Side-chain edits in a minibinder against a cyanobacterial DUF6575 protein

A surface that mixes acidic and hydrophobic side chains poses a chemical problem: a binder has to cover the nonpolar patches without stripping water from carboxylates it cannot pair. The site considered here, on a DUF6575 domain-containing protein from Cyanophyceae, is of this kind.

Target sequence: MEPLIGWLLGKFPLNLKFIVHLEYFDGELLSLHENSEGDCYLYSWCDTDDIYHRWLVFRVTSRMLQQYIERKISLRHLILNPVDGFLYLLDIDRDRRVNNTYLVQPENLPELYIPDPDSYYSFSELNGETQEVDRRLIQQKVYGYNLSIS

Starting minibinder, 81 residues: RRRFLRFSSQRFFLLKRLFFKYLRHQRELGRPVDEPPSFEEFVEMFPDDFEDEEEARELYEEFLARFYKELRFFLSRRRRR

Here is the predicted structure of the unmutated complex.
């Protein structure tokens, strides 16, 4: 199992705060987070079993996030071109605890964890009321409108 | 009704979700997981994931196209069964 995934770490080294869902359909699929310095990270669901859900976690620039939101680049592009040159892979159990953390190079990702070439942003159309709040938060983070400090 | 979106990240996530739901279904019935469902079985298991039969057949064909890859990878992640 583990030899194909990446390098096991003892602990997830980042402290990230949830900002907004980018894709949500019967559960969390893709979400935007940030660290205390305002760096943007995405959590992208890629696998599950009886114990965990598995997430790819990686840094993106505001520019890359903007291009994804505008459907100029795909989710596949984001995952294969992480800003730091690597991704974290997190196994998070049903109690929201991180059980395993791996450091993974994009070229070593299992094919099945990599979205299709046409994996463009699609909005969370099933949750109409939260769409407006989500859009504002995305616009604030990506475009700098209506900064929360104001 | 849910919409089946073409050319979207949600389609990728949906297909993976359907695979894992099928595995759960087979396990609950005590069946082996080495074969995909028939179209009729697929439609019975996932009535909420498509609007009509034409959409269901399109979704099913994509599900089938990925099934053995998903299964092989799933089994390789597990220790011997």
């Amino acid at each position: 199992m583990e030899p194909l995934i990446g390098w096991l770490l003892g602990k997830f080294p980042l402290n990230l705060k949830f900002i907004v869902h980018l894709e949500y359909f019967d559960g969390e699929l893709l979400s935007l987070h940030e660290n205390s310095e305002g760096d943007c990270y995405l959590y992208s669901w890629c696998d599950t079993d009886d114990i965990y859900h598995r997430w790819l976690v990686f840094r993106v620039t505001s520019r890359m996030l903007q291009q994804y939101i505008e459907r100029k680049i795909s989710l596949r592009h984001l995952i294969l071109n992480p800003v730091d040159g690597f991704l974290y892979l997190l196994d998070i159990d049903r109690d929201r605890r991180v059980n395993n953390t791996y450091l993974v190079q994009p070229e070593n990702l299992p094919e099945l964890y990599i979205p299709d070439p046409d994996s463009y942003y699609s909005f969370s159309e099933l949750n109409g009321e939260t769409q407006e709040v989500d859009r504002r938060l995305i616009q604030q983070k990506v475009y700098g409108y209506n900064l929360s400090i104001s | 009704r849910r919409r089946f979106l073409r050319f979207s990240s949600q389609r990728f996530f949906l297909l993976k979700r359907l695979f894992f739901k099928y595995l759960r279904h087979q396990r609950e019935l005590g069946r082996p997981v080495d074969e995909p469902p028939s179209f009729e079985e697929f439609v019975e298991m996932f009535p909420d994931d498509f609007e009509d039969e034409e959409e269901a057949r399109e979704l099913y064909e994509e599900f089938l196209a990925r099934f053995y890859k998903e299964l092989r990878f799933f089994l390789s992640r597990r220790r011997r069964r």

All structures and changes in binding are computed predictions, and none has been checked by experiment. Each mutant is built on the running best, initially the starting design, and compared with it.

Carrying S8I/K16R, the binder is predicted to interact far more weakly than the running best. Binder Ser8 forms a backbone hydrogen bond with target Asp118, while binder Lys16 lies against target Trp45 and Cys46 and bonds to the backbone of Cys46 and Leu112. The mutant has no reliable bound structure. A broad guanidinium may fit the lysine's site poorly, but either edit could be responsible.

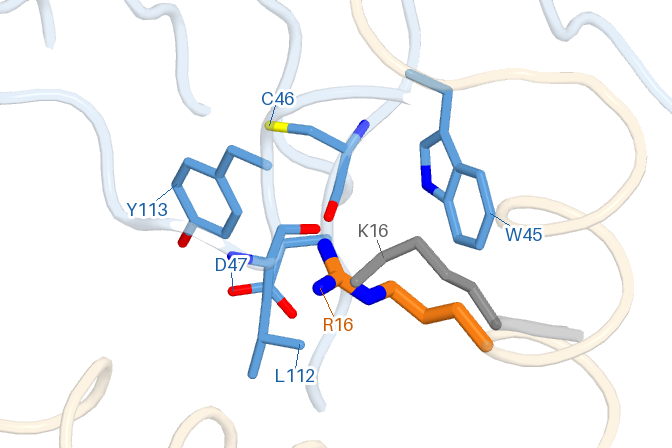
K16R overlaid on the earlier pose, with the old side chain gray, the new one orange, and target residues including Trp45, Cys46 and Leu112 blue. Throughout, dashed lines are the polar contacts of just the one model drawn; the text follows the consensus of the predictions, so the two can differ.

The F7G variant is judged better in predicted binding and becomes the running best. Phenylalanine in this loop rests on target Asp118, which glycine only grazes, but binder Gln10, Phe13 and Leu14 all gain contact with target Phe25. A more flexible loop may let the first helix settle closer.

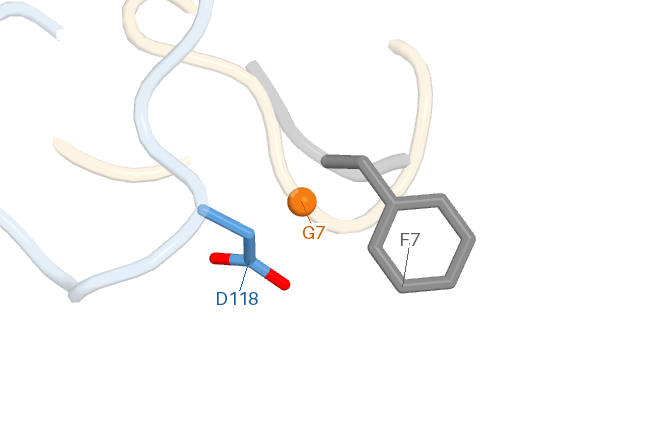
F7G beside target Asp118.

Our model suggests that F20W greatly hinders recognition of the target. In the first helix, binder Phe20 covers target Trp45, Asp47 and Thr48. Tryptophan hydrogen-bonds to Asp47 and touches target Thr48 and Asp49, but leaves Trp45, and the new Phe25 contacts disappear. The indole is probably too large to sit as the phenyl ring does.

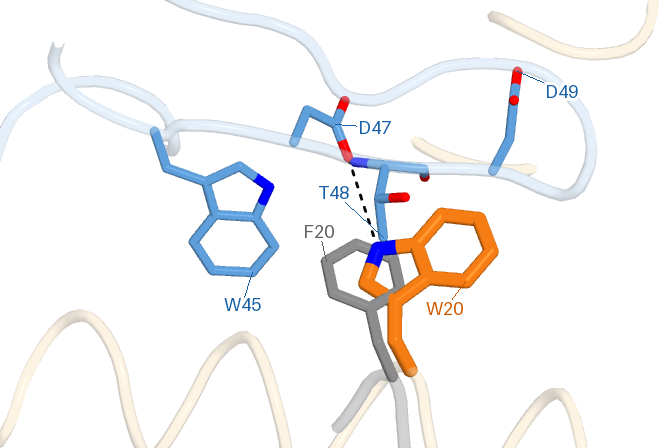
F20W with target Trp45, Asp47, Thr48 and Asp49.

The predicted consequence of R66I/R77Y is greatly weakened binding. In the third helix, binder Arg66 forms a salt bridge with target Asp116, and binder Arg77 with target Asp47 and Asp49. The replacements merely brush target Leu112 and Pro3, respectively, and the binder shifts position. Lost charge pairing is a plausible cause.

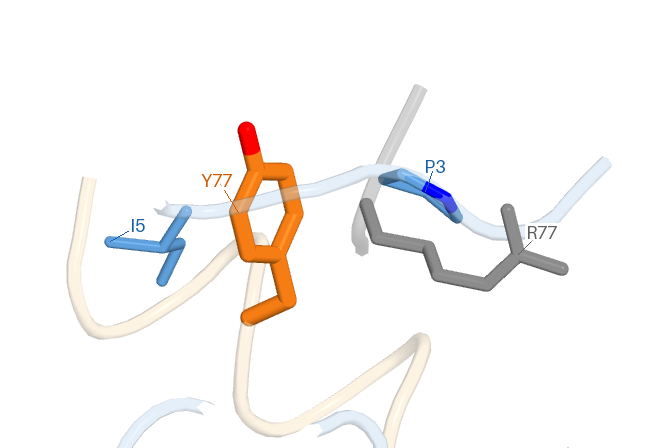
R77Y near target Pro3 and Ile5, with the old binder overlaid on the new pose.

F4M/F13Q likely makes the design a far looser binder in the model. Binder Phe4, in a loop, touches target Phe25, while binder Phe13, in the first helix, nests among target Glu23, Phe25, Leu29, Leu30, Trp45 and Leu75. The mutant cannot be placed with confidence. A polar amide seems ill suited to this largely hydrophobic pocket, though the two edits are not separated.

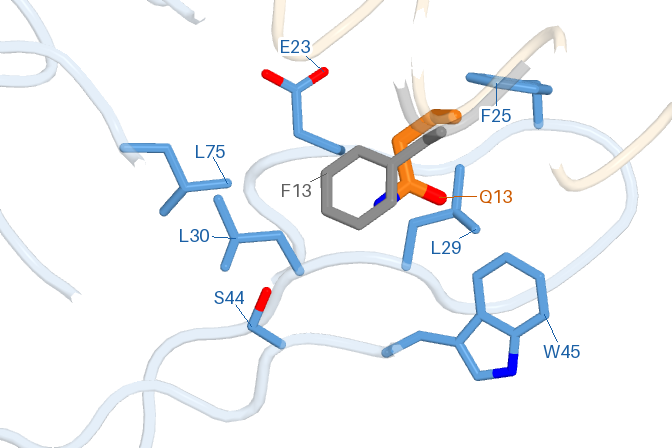
F13Q overlaid on the earlier pose, among target Leu29, Leu30, Trp45 and Leu75.

With F12A, the modelled interaction is far weaker than that of the running best. Binder Phe12 extends from the first helix onto target Ile114 and Pro115. Trimming it to a methyl leaves no dependable complex, suggesting that this patch needs a large nonpolar cover.

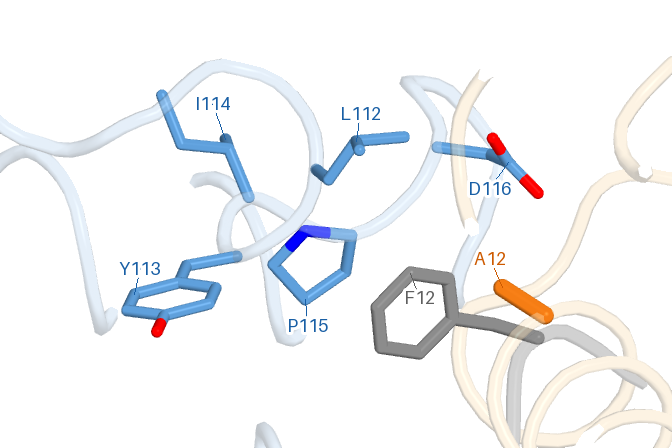
F12A overlaid on the earlier pose, near target Ile114 and Pro115.

Set against the running best, the S9V variant is judged worse in predicted binding. At the start of the first helix, binder Ser9 hydrogen-bonds to target Glu23, Tyr68 and the Tyr120 backbone. Valine fills the space and keeps the main-chain bond to Tyr120, but lacks the hydroxyl, probably leaving polar partners unsatisfied.

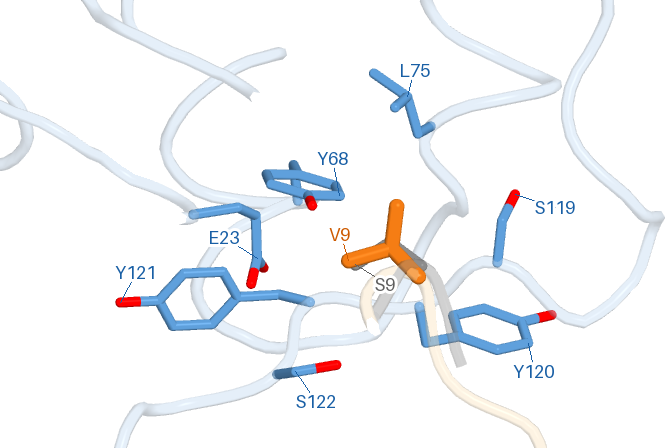
S9V with target Glu23, Tyr68 and Tyr120.

Our model suggests that Q10L/F12W enhances recognition, and both edits are carried forward. Binder Leu10 gives up glutamine's hydrogen bond to target Glu23 and its contact with Phe25, resting against Glu23 and Ser122. Binder Trp12 keeps target Ile114 and Pro115 and also reaches Tyr113 and Asp116. Wider aromatic coverage may help, although neither edit is tested alone.

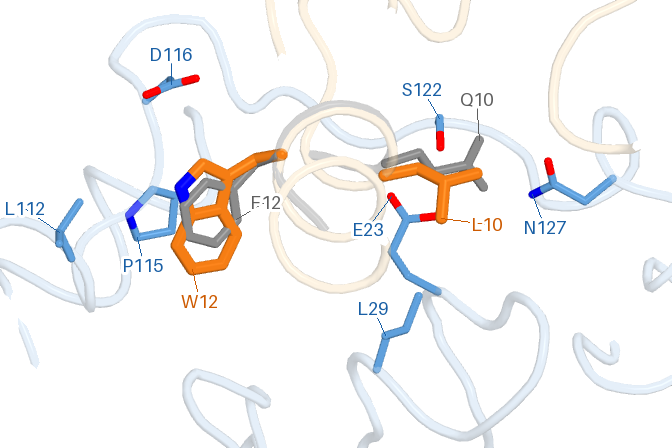
Q10L/F12W with target Glu23, Pro115, Asp116 and Ser122.

The computed consequence of S9N is weakened binding. Asparagine retains the hydrogen bond to target Tyr68 and the main-chain bond to Tyr120 and adds one to the Ser119 backbone, but loses serine's side-chain bonds to Glu23 and Tyr120. Polarity alone seems insufficient at a site that suits a short hydroxyl.

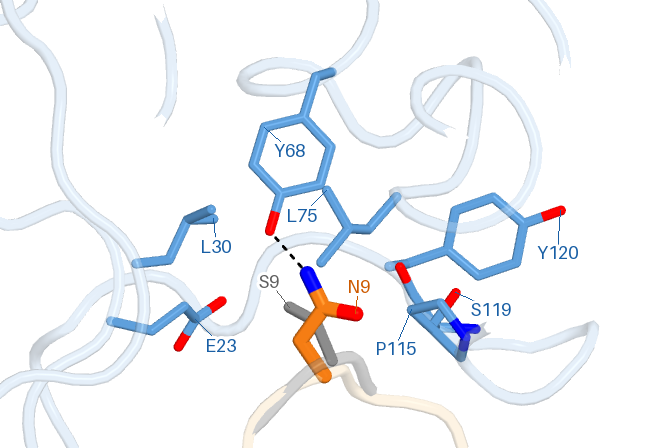
S9N with target Glu23, Tyr68, Ser119 and Tyr120.

F4Q/F13T is expected to give a far looser binder. Binder Phe4 now touches target Leu126, and binder Phe13 still fills the leucine-lined pocket. With both replaced, no credible binding mode emerges. Threonine is probably too small and polar for the pocket, though the loop edit may contribute.

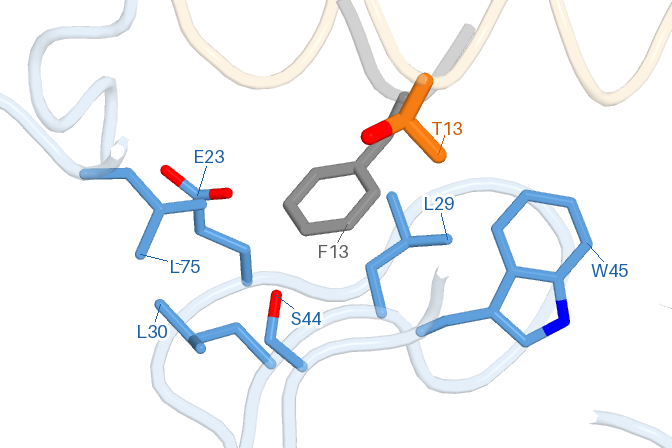
F13T with target Leu29, Leu30, Trp45 and Leu75.

Carrying K16Y/D49I, the binder forms a far weaker predicted interaction. Binder Lys16 lies along target Trp45 and Cys46 and bonds to the Leu112 backbone, while the binder's own Asp49, in a loop, touches target Phe25. The mutant's placement is uncertain. A rigid ring may be unable to follow lysine's slender path, but either edit could be at fault.

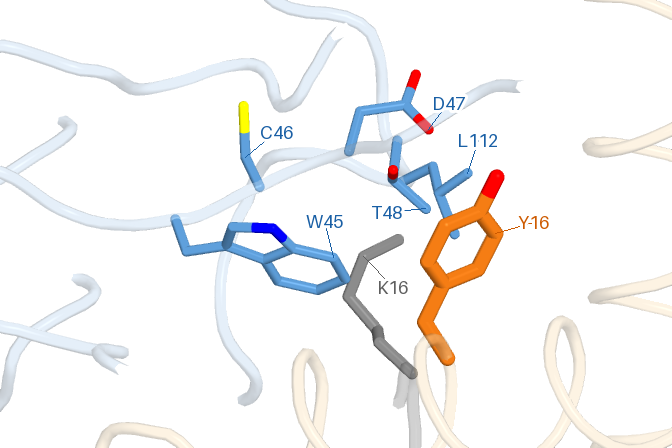
K16Y with target Trp45, Cys46 and Leu112.

The F13M/R81E variant is judged far worse in predicted binding. Of the pocket residues that binder Phe13 touches, methionine keeps only target Leu29. The binder's last residue, 81, has no stable contact as arginine or glutamate. A flexible chain therefore seems a poor substitute for the ring, although reversing a charge against an acidic target may also hurt.

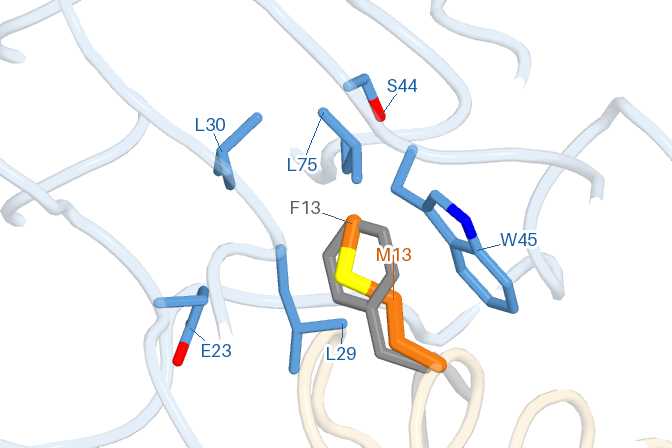
F13M with target Leu29, Leu30, Trp45 and Leu75.

Our model suggests that G7H/L10T leaves recognition about the same, and the pair is not retained. Binder His7 hydrogen-bonds to target Asp118, which glycine hardly reaches, and binder Thr10 replaces leucine's packing with hydrogen bonds to target Glu23 and Ser122. These bonds may only repay the cost of displacing water.

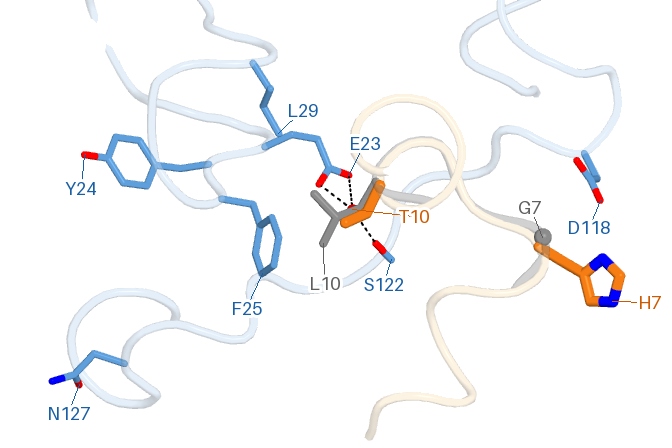
G7H/L10T with target Glu23, Asp118 and Ser122.

The predicted consequence of F13V/E70F is greatly weakened binding. The edits remove the pocket-filling ring of binder Phe13 and replace binder Glu70, which leans on target Leu112 from the third helix. No trustworthy complex results. Valine is nonpolar but probably too short for the pocket, though E70F may share the blame.

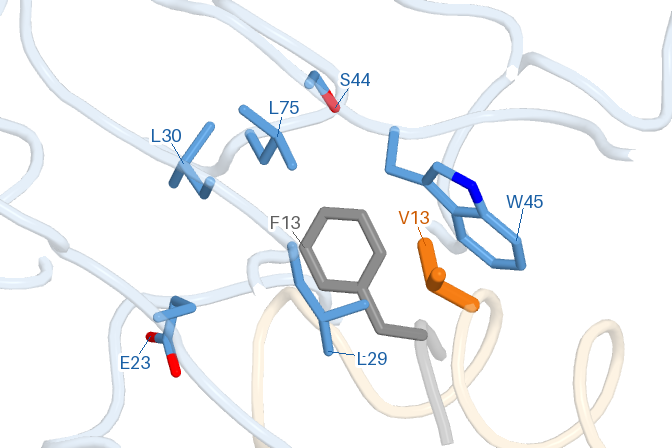
F13V with target Leu29, Leu30, Trp45 and Leu75.

K69N/R80H is expected to give a tighter binder, and this mutant becomes the running best. Both positions, in the third helix, are peripheral. Binder Lys69 skims target Glu111 and Leu112, and asparagine only Leu112, while binder His80 trades arginine's contact with target Pro3 for a glancing one with Met1. Elsewhere, binder Phe46 and Pro47 settle onto target Phe25. The edited residues' own contacts do not explain the gain.

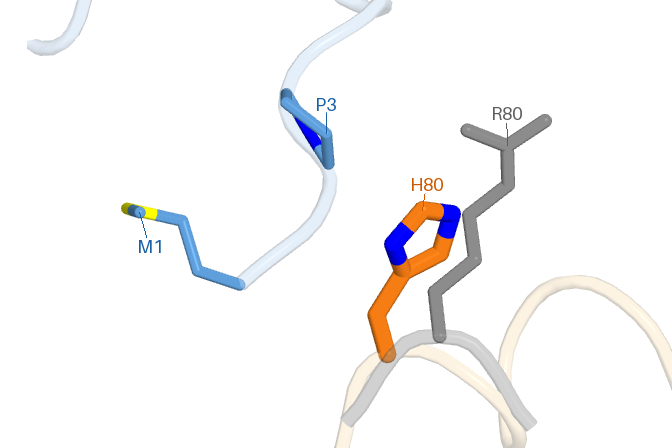
R80H near target Met1 and Pro3.

Carrying the reversion H80R, the binder has a far weaker modelled interaction than the running best. Histidine only grazes target Met1, and arginine finds no lasting partner, yet binder Phe46 and Pro47 lose target Phe25. Histidine is thus favored in this background, apparently through an indirect effect.

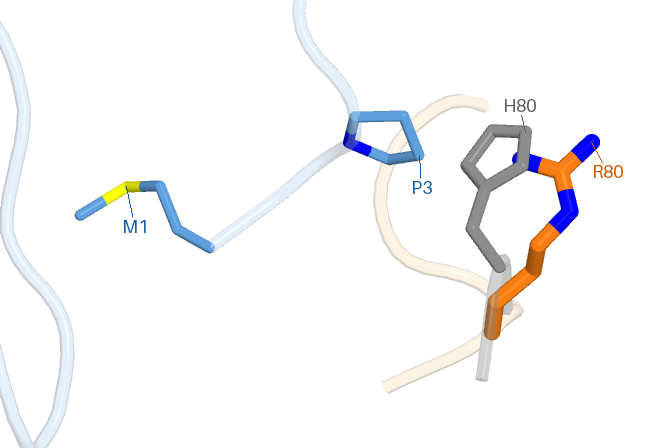
H80R near target Met1 and Pro3.

The F46L/H80R variant is judged roughly equivalent in predicted binding and is not retained. Binder Leu46, in a loop, loses phenylalanine's contact with target Phe25, while binder Arg80 exchanges histidine's brush with target Met1 for a salt bridge with Glu2. That pairing may compensate, and the effect of position 80 seems to depend on its context.

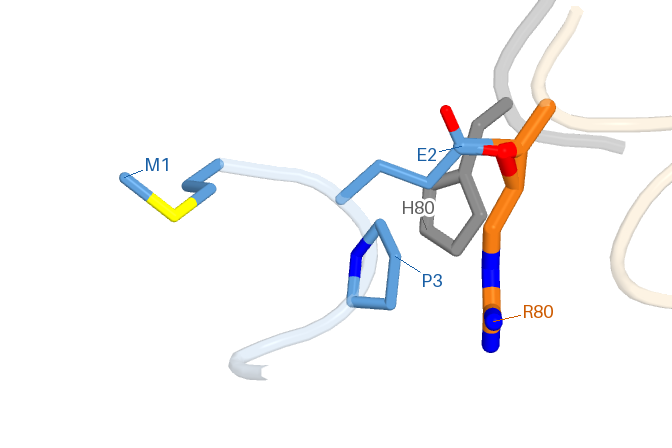
H80R with target Met1, Glu2 and Pro3.

The best design overall carries F7G/Q10L/F12W/K69N/R80H. It is predicted to bind far better than the starting design, with a confidently modelled interface.

Final sequence: RRRFLRGSSLRWFLLKRLFFKYLRHQRELGRPVDEPPSFEEFVEMFPDDFEDEEEARELYEEFLARFYNELRFFLSRRRHR

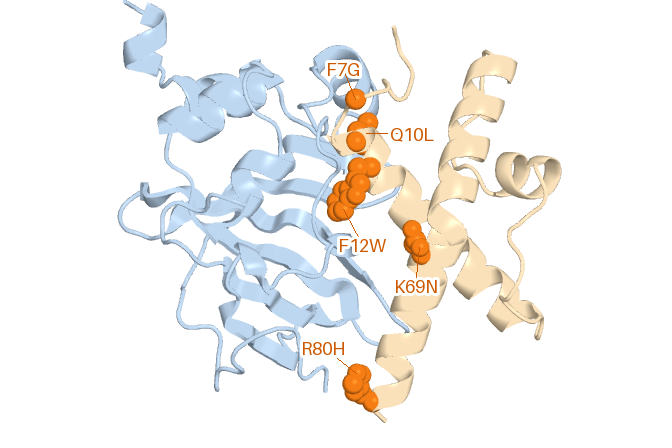
The final complex, with the target pale blue, the binder pale orange and the side chains that differ from the start as orange spheres.

The predictions favor a binder whose first helix carries the core of the interface. They favor serine at position 9 for hydrogen bonds to target Glu23 and Tyr68, a large aromatic at 12 over target Ile114 and Pro115, and phenylalanine at 20 against target Trp45. They also favor phenylalanine at 13 in the pocket of target Leu29, Leu30, Trp45 and Leu75, lysine at 16 along target Trp45 and Cys46, and third-helix arginines at 66 and 77 opposite target Asp116 and Asp47, although these preferences rest on paired edits. Positions 7 and 10 appear more tolerant, with glycine preferred to phenylalanine at 7, and histidine at 80 helps in at least one background. The changes to avoid are shrinking the aromatic at 12, removing the ring at 13, enlarging 16 or 20, replacing the hydroxyl at 9, and giving up the salt bridges to the target's acidic residues.